Nanobody variants against a gammaproteobacterial nucleotidyltransferase

The starting design is a 116-residue nanobody (VHH) that sits across helices and a short loop of its target, a nucleotidyltransferase from Gammaproteobacteria.

Target sequence: MNANPDRWKQRLQNLIKAQQRLKRACAQESYSELELAGLVQTFEFSFELTWKTLKDLLEFEGFDVASPRSVFRTALEAKHLSSEQCEIMLEALIKRNLLAHTYDESNVLEAQSLILESFSPVIEQITQSLESKSLETKH

Starting binder sequence: QLQLVESGGGLVQAGGSLRLSCTASGSTRRMGWFRQGPGKEREFVAVIWIRFGVTYYVDSVKGRFTISRDNAKNTLYLQMNSLKSEDTAVYYCAAAPPGLDSDYYWGKGTRVTVSS

A model of the two together, with the target as the first chain:
């Protein structure tokens, strides 16, 4: 690593660890109430690291982005995300914000379904794509 | 209701290979394999997310087992290589159908016995 490492590559290392924990949490057969809360919290952490890693990458590339919504849209324009990945991450932003303000059983069960079926696998795809980009600049 | 039919179980010597199949009667979003060894609780083996094509394995089978799916036939596979005696179990196919229900539907299981 050089003396001034790219900030997005440093954050990517934390995203990789968080995404691995999220993926493991999604492999469970069933969830108790406490385990569902843990799943949601693990998703929120991985989601935060995902958009902030993309933000750091876009800023490194010369883009001026501030909000998660602008990060995802700019990442699509810069071809870091597919249109499907962008749509799913925008949905994830809405659900994460909803859970921060309104936490009840129906919202948690809906979030469980979306995390298990959509958000976790898309975060994995994005993480793998960012890993590939980090290796391209290693030399 | 989603129905899952496993096949391909049997007796195999340690170091050998076996391929399990599971055919689903309807649409699925996530499919996987679980196994239950003698006197043990059922444990996770592998999963594939159908729409996204990503996979995940329990550590004890990584590099030996490969989960895959034939989209046209709605059939899940588990290729099991370098089998060990500790892989002896009843293997269950599990699938999550479309909708808000996150619960797995289960097959009846197929028995795999690994002899030394």
């Amino acid at each position: 690593m050089n003396a001034n490492p790219d900030r997005w590559k440093q954050r990517l290392q934390n995203l990789i660890k968080a995404q691995q924990r999220l993926k493991r949490a999604c492999a469970q057969e069933s969830y108790s109430e406490l385990e569902l809360a843990g799943l949601v919290q693990t998703f929120e952490f991985s989601f935060e690291l995902t958009w902030k890693t993309l933000k750091d990458l876009l800023e490194f590339e010369g883009f001026d982005v501030a909000s998660p919504r602008s990060v995802f849209r700019t990442a699509l324009e810069a071809k870091h995300l597919s249109s499907e990945q962008c749509e799913i991450m925008l949905e994830a932003l809405i659900k994460r914000n909803l859970l921060a303000h309104t936490y009840d059983e129906s919202n948690v069960l809906e979030a469980q379904s979306l995390i298990l079926e959509s958000f976790s696998p898309v975060i994995e795809q994005i993480t793998q794509s960012l890993e590939s980009k980090s290796l391209e600049t290693k030399h | 209701q989603l129905q899952l039919v496993e096949s391909g179980g049997g007796l195999v010597q340690a170091g050998g290979s076996l391929r399990l199949s599971c055919t689903a009667s309807g649409s699925t979003r996530r499919m996987g394999w679980f196994r239950q060894g003698p006197g043990k609780e059922r444990e996770f083996v592998a999963v594939i997310w159908i729409r996204f094509g990503v996979t995940y394995y329990v550590d004890s089978v990584k590099g030996r087992f490969t989960i895959s799916r034939d989209n046209a036939k709605n059939t899940l596979y588990l290729q099991m290589n370098s089998l060990k005696s500790e892989d002896t179990a009843v293997y269950y196919c599990a699938a999550a159908p479309p909708g808000l229900d996150s619960d797995y539907y289960w097959g009846k299981g197929t028995r795999v016995t690994v002899s030394s």

Numbering runs sequentially along each chain and follows no antibody scheme. Binder R29, R30, W49, F52 and V54 line the helical stretch from target L116 to Q125. Binder Y56 rests against target K23, R24 and A27, while binder F34, R42, Y104 and W106 surround target E29 in the loop. All structures and binding effects described here are computed; none has been measured.

Step 1. Problem: What does the binder edit V54K do? Solution: It is predicted to destabilize the complex greatly. V54 lies against target P121 and E124, but the lysine variant cannot be placed reliably. Although lysine could in principle pair with E124, a compact nonpolar group probably fits better beside the proline ring.

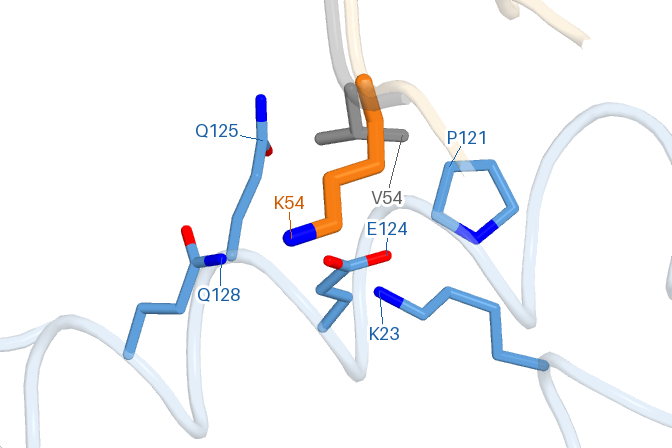
V54K overlaid on the earlier pose near target P121 and E124, with the old side chain gray, the new one orange and target residues blue. These views use one predicted model apiece and draw its polar contacts as dashes; the discussion ignores those that don't recur across predictions.

Step 2. Problem: How does W49P fare? Solution: Severe destabilization is predicted. W49 touches target E117 and P121 and hydrogen-bonds to the backbone of target L116; with proline, no dependable pose emerges. Proline has neither the broad ring nor its NH donor, and it may also distort the binder's strand.

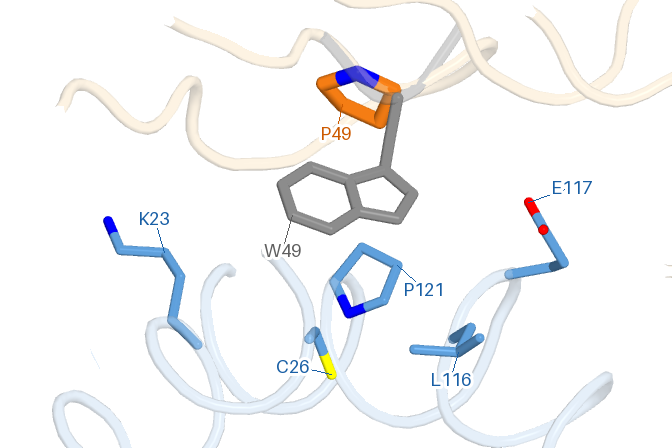
W49P overlaid on the earlier pose beside target L116, E117 and P121.

Step 3. Problem: What follows from A96V? Solution: The edit is predicted to stabilize the complex and enters the running best. Both alanine and valine only graze target E117, but binder W49 now reaches target C26, and binder S102 gains a hydrogen bond to E117. The extra bulk may act indirectly by settling its neighbours.

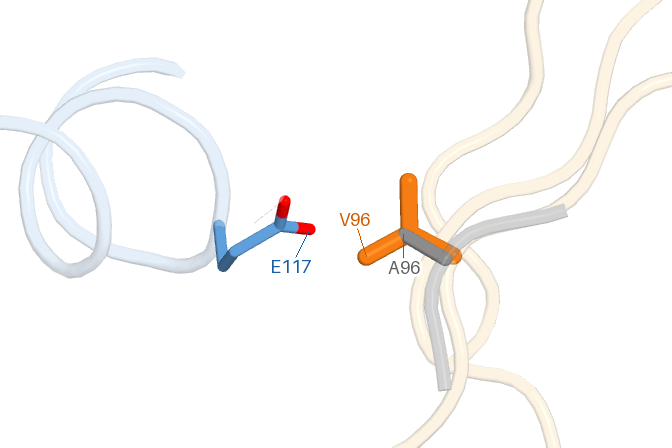
A96V with target E117.

Step 4. Problem: With V96 in place, what does S102V do? Solution: The modelled complex is far less stable. Valine lacks the hydroxyl with which serine can bond to target E117, and the variant's position becomes uncertain. A small polar group seems better suited to this carboxylate.

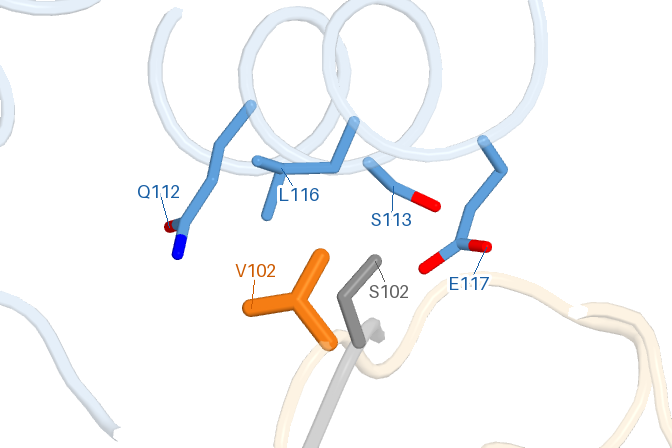
S102V overlaid on the earlier pose near target S113 and E117.

Step 5. Problem: What is the effect of R29S? Solution: It is predicted to destabilize the complex sharply. R29 lies against target E117, whereas the serine variant finds no convincing arrangement. Lost reach, lost positive charge or both could be responsible.

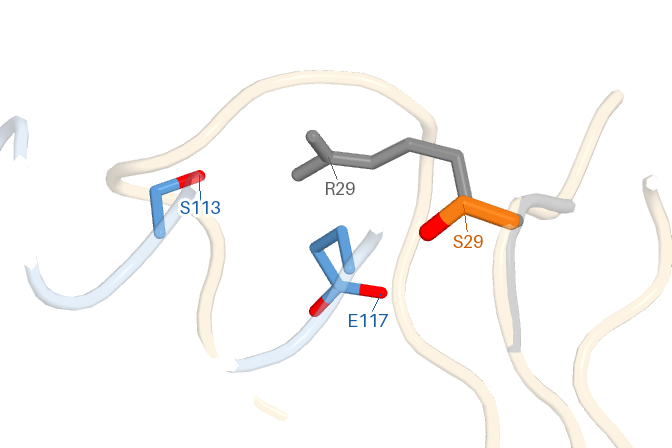
R29S overlaid on the earlier pose beside target S113 and E117.

Step 6. Problem: How does Y104F compare with the running best? Solution: Stabilization is predicted, so it is carried forward with A96V. Either ring rests on target E29, while binder V96 and S102 now fit more closely against target E117. The hydroxyl appears dispensable, and removing it may let this binder loop seat better.

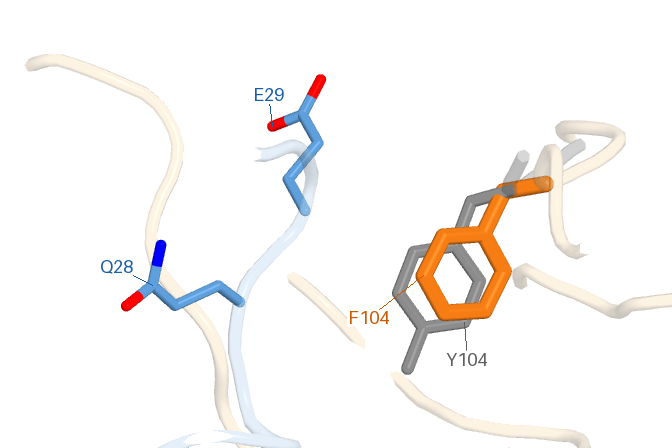
Y104F with target Q28 and E29.

Step 7. Problem: What happens with Y56A? Solution: The complex is predicted to lose much of its stability. Y56 spans target K23, R24 and A27, and the alanine variant has no reliable placement. A methyl group is probably too small to cover that helical surface.

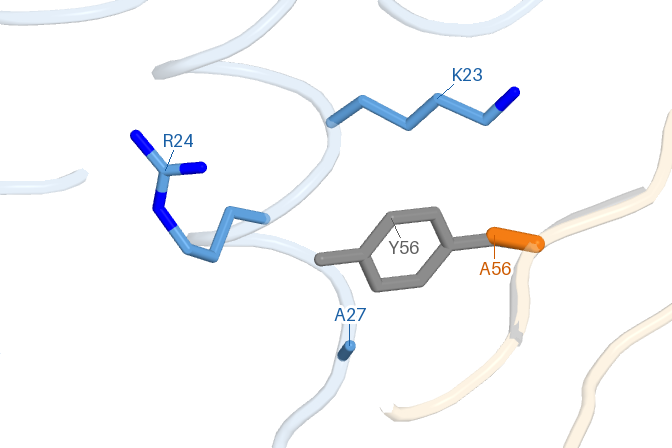
Y56A overlaid on the earlier pose near target K23, R24 and A27.

Step 8. Problem: What does F104K bring? Solution: It is predicted to destabilize the complex strongly. Where phenylalanine presses against target E29, lysine only brushes Q28 and E29 and forms no salt bridge. Binder W49 also loses target C26, and binder S102 loses both its packing and its hydrogen bond with target E117. A flat ring apparently serves better here than an opposite charge.

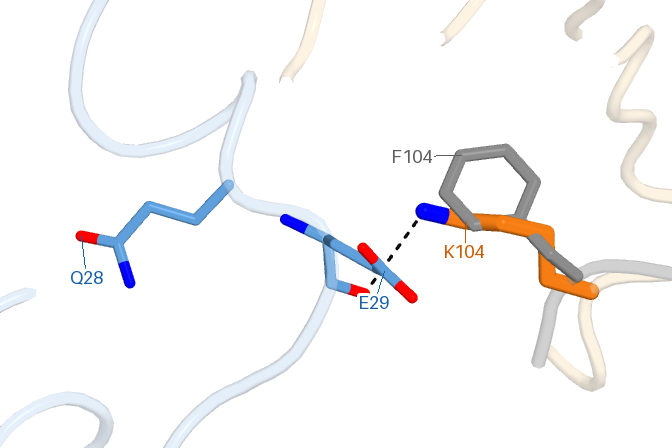
F104K with target Q28 and E29.

Step 9. Problem: How does the complex respond to Y56S? Solution: The prediction is a large destabilization. Tyrosine's contacts with target K23, R24 and A27 give way to an uncertain pose. Serine offers a hydroxyl yet fares like alanine, suggesting that the ring's size and reach matter.

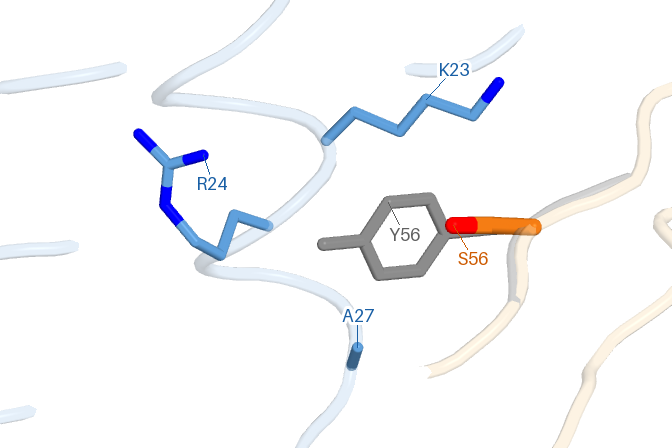
Y56S overlaid on the earlier pose beside target K23, R24 and A27.

Step 10. Problem: What comes of F52E? Solution: This edit is predicted to destabilize the complex severely. F52 nestles among target I88, S118, P121, V122 and Q125, and its backbone hydrogen-bonds to Q125. The glutamate variant cannot be positioned with confidence, plausibly because burying a charge in this partly nonpolar patch is costly.

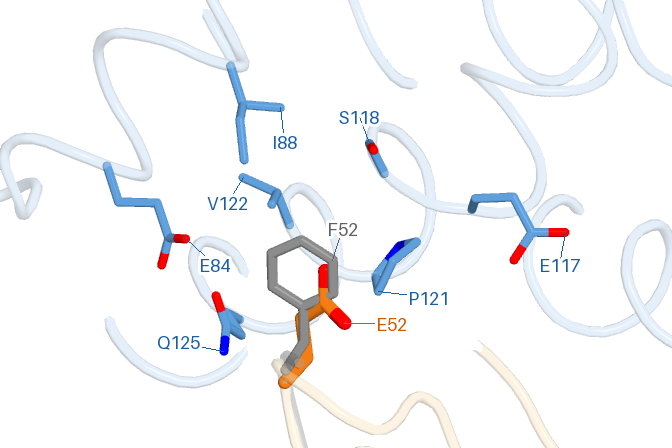
F52E overlaid on the earlier pose among target I88, S118, P121, V122 and Q125.

Step 11. Problem: Where does R29Y rank? Solution: It falls far below the running best in predicted stability. No trustworthy pose shows what replaces arginine's contact with target E117. Since tyrosine is large, bulk alone seems insufficient here.

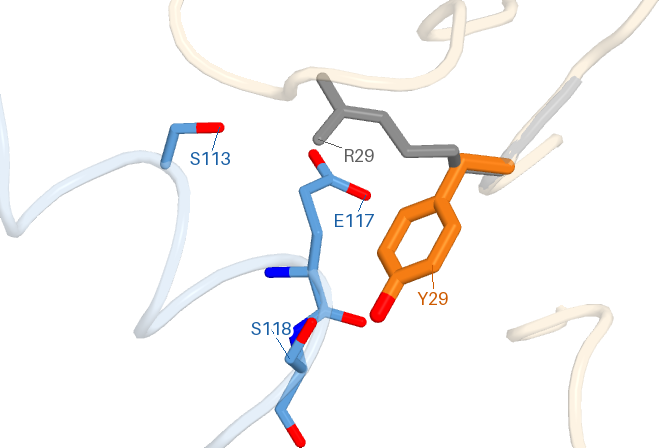
R29Y overlaid on the earlier pose near target S113, E117 and S118.

Step 12. Problem: What does R29I do? Solution: Heavy destabilization is again predicted, and the pose beside target E117 is unresolved. With small polar, aromatic and aliphatic replacements all faring poorly, the likely need is a long, positive side chain near that glutamate, although R29 forms no salt bridge in the running best.

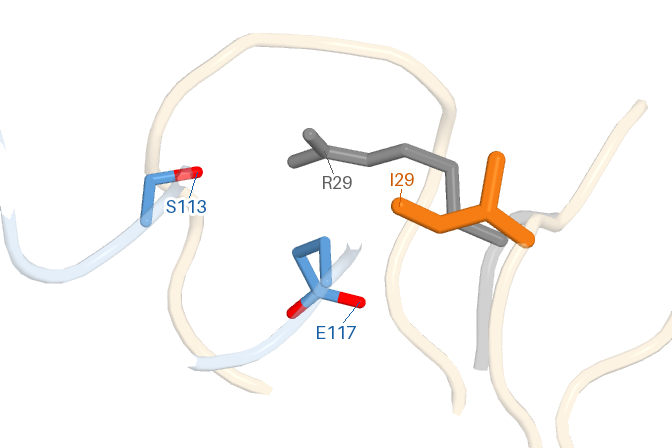
R29I overlaid on the earlier pose beside target S113 and E117.

Step 13. Problem: How does W49I affect the complex? Solution: It is predicted to destabilize it greatly. Isoleucine keeps contact with target E117 and P121 but loses C26 and the bond to the L116 backbone. Binder F52 loses its bond to target Q125, and binder Y56 and V96 ease away from target R24 and E117, respectively. A new salt bridge from binder R29 to E117 does not compensate. Together with W49P, this suggests a need for tryptophan's breadth and NH donor.

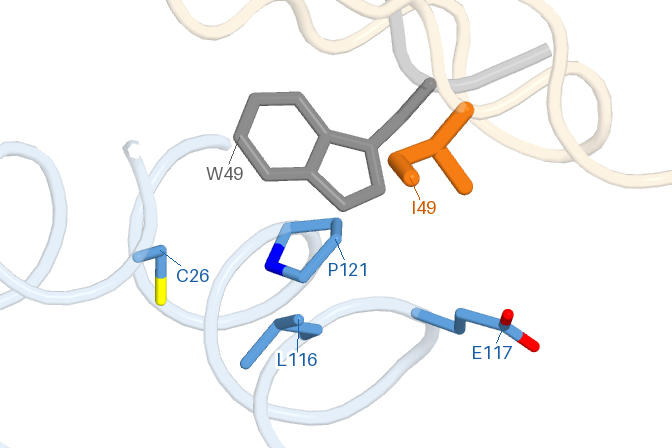
W49I with target C26, L116, E117 and P121.

Step 14. Problem: What results from Y56E? Solution: Computed stability drops steeply. Glutamate touches target K23 and forms a salt bridge with it, but gives up R24 and A27. The pose shifts, and binder R30, V96 and S102 lose their packing against target E117. As with alanine and serine, the missing ring is the likely cause, and one charge pair does not make up for it.

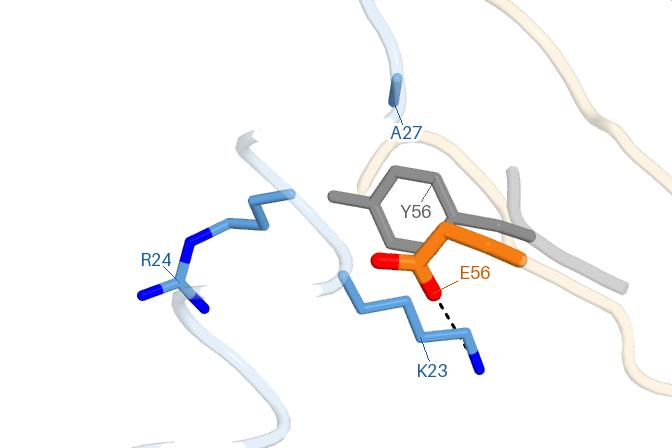
Y56E with target K23, R24 and A27.

Step 15. Problem: How does T55S fare? Solution: Predicted stability is essentially unchanged, and the running best keeps threonine. Both residues hydrogen-bond to target K23 through their own backbone, which may be why losing a methyl group matters little.

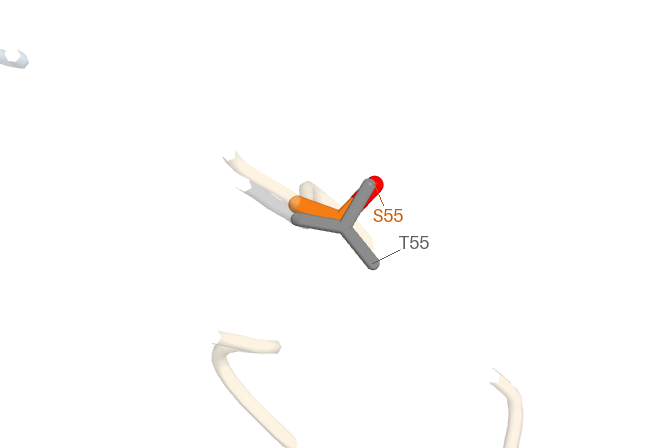
T55S, with no target residue near enough to draw.

Step 16. Problem: What is the effect of T55W? Solution: It is predicted to stabilize the complex and joins the running best. Tryptophan keeps the same backbone bond to target K23 and adds no contact of its own, so the contacts leave the gain unexplained.

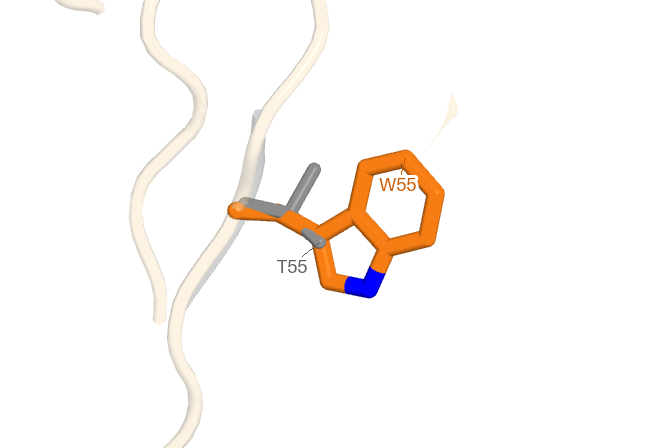
T55W, with no target residue near enough to draw.

The best design in the series is A96V+Y104F+T55W, predicted to form a far more stable complex than the start. Its confidently modelled interface also includes a salt bridge from binder D59 to target R24, a hydrogen bond from binder Y56 to R24, and hydrogen bonds from binder S102 and the L100 backbone to target S113.

Final binder sequence: QLQLVESGGGLVQAGGSLRLSCTASGSTRRMGWFRQGPGKEREFVAVIWIRFGVWYYVDSVKGRFTISRDNAKNTLYLQMNSLKSEDTAVYYCAAVPPGLDSDFYWGKGTRVTVSS

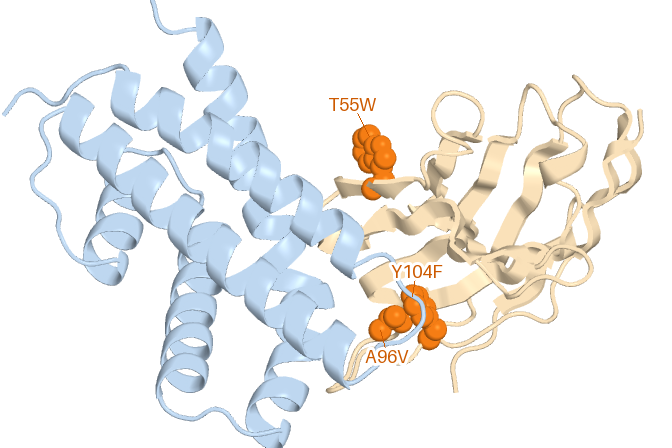
The whole final complex, with the target pale blue, the binder pale orange and side chains that differ from the start as orange spheres.

Against this target, the predictions favor a binder with aromatic rings at its main contacts: W49 between target C26, L116 and P121, F52 near target I88 and V122, Y56 across target K23, R24 and A27, and F104 against target E29. Around target E117 they favor the binder's long, positive R29, small, polar S102 and valine at position 96, with compact V54 beside target P121. Tryptophan is preferred at binder position 55 for reasons that remain unclear. Binder R30, R42 and R51 keep salt bridges to target E117, E29 and E84, respectively, though no edit tests them.

The predictions argue against removing the rings at the main contacts, making R29 neutral or making S102 nonpolar. They also disfavor trading a well-packed side chain for a charged one, even when the target offers an opposite charge nearby.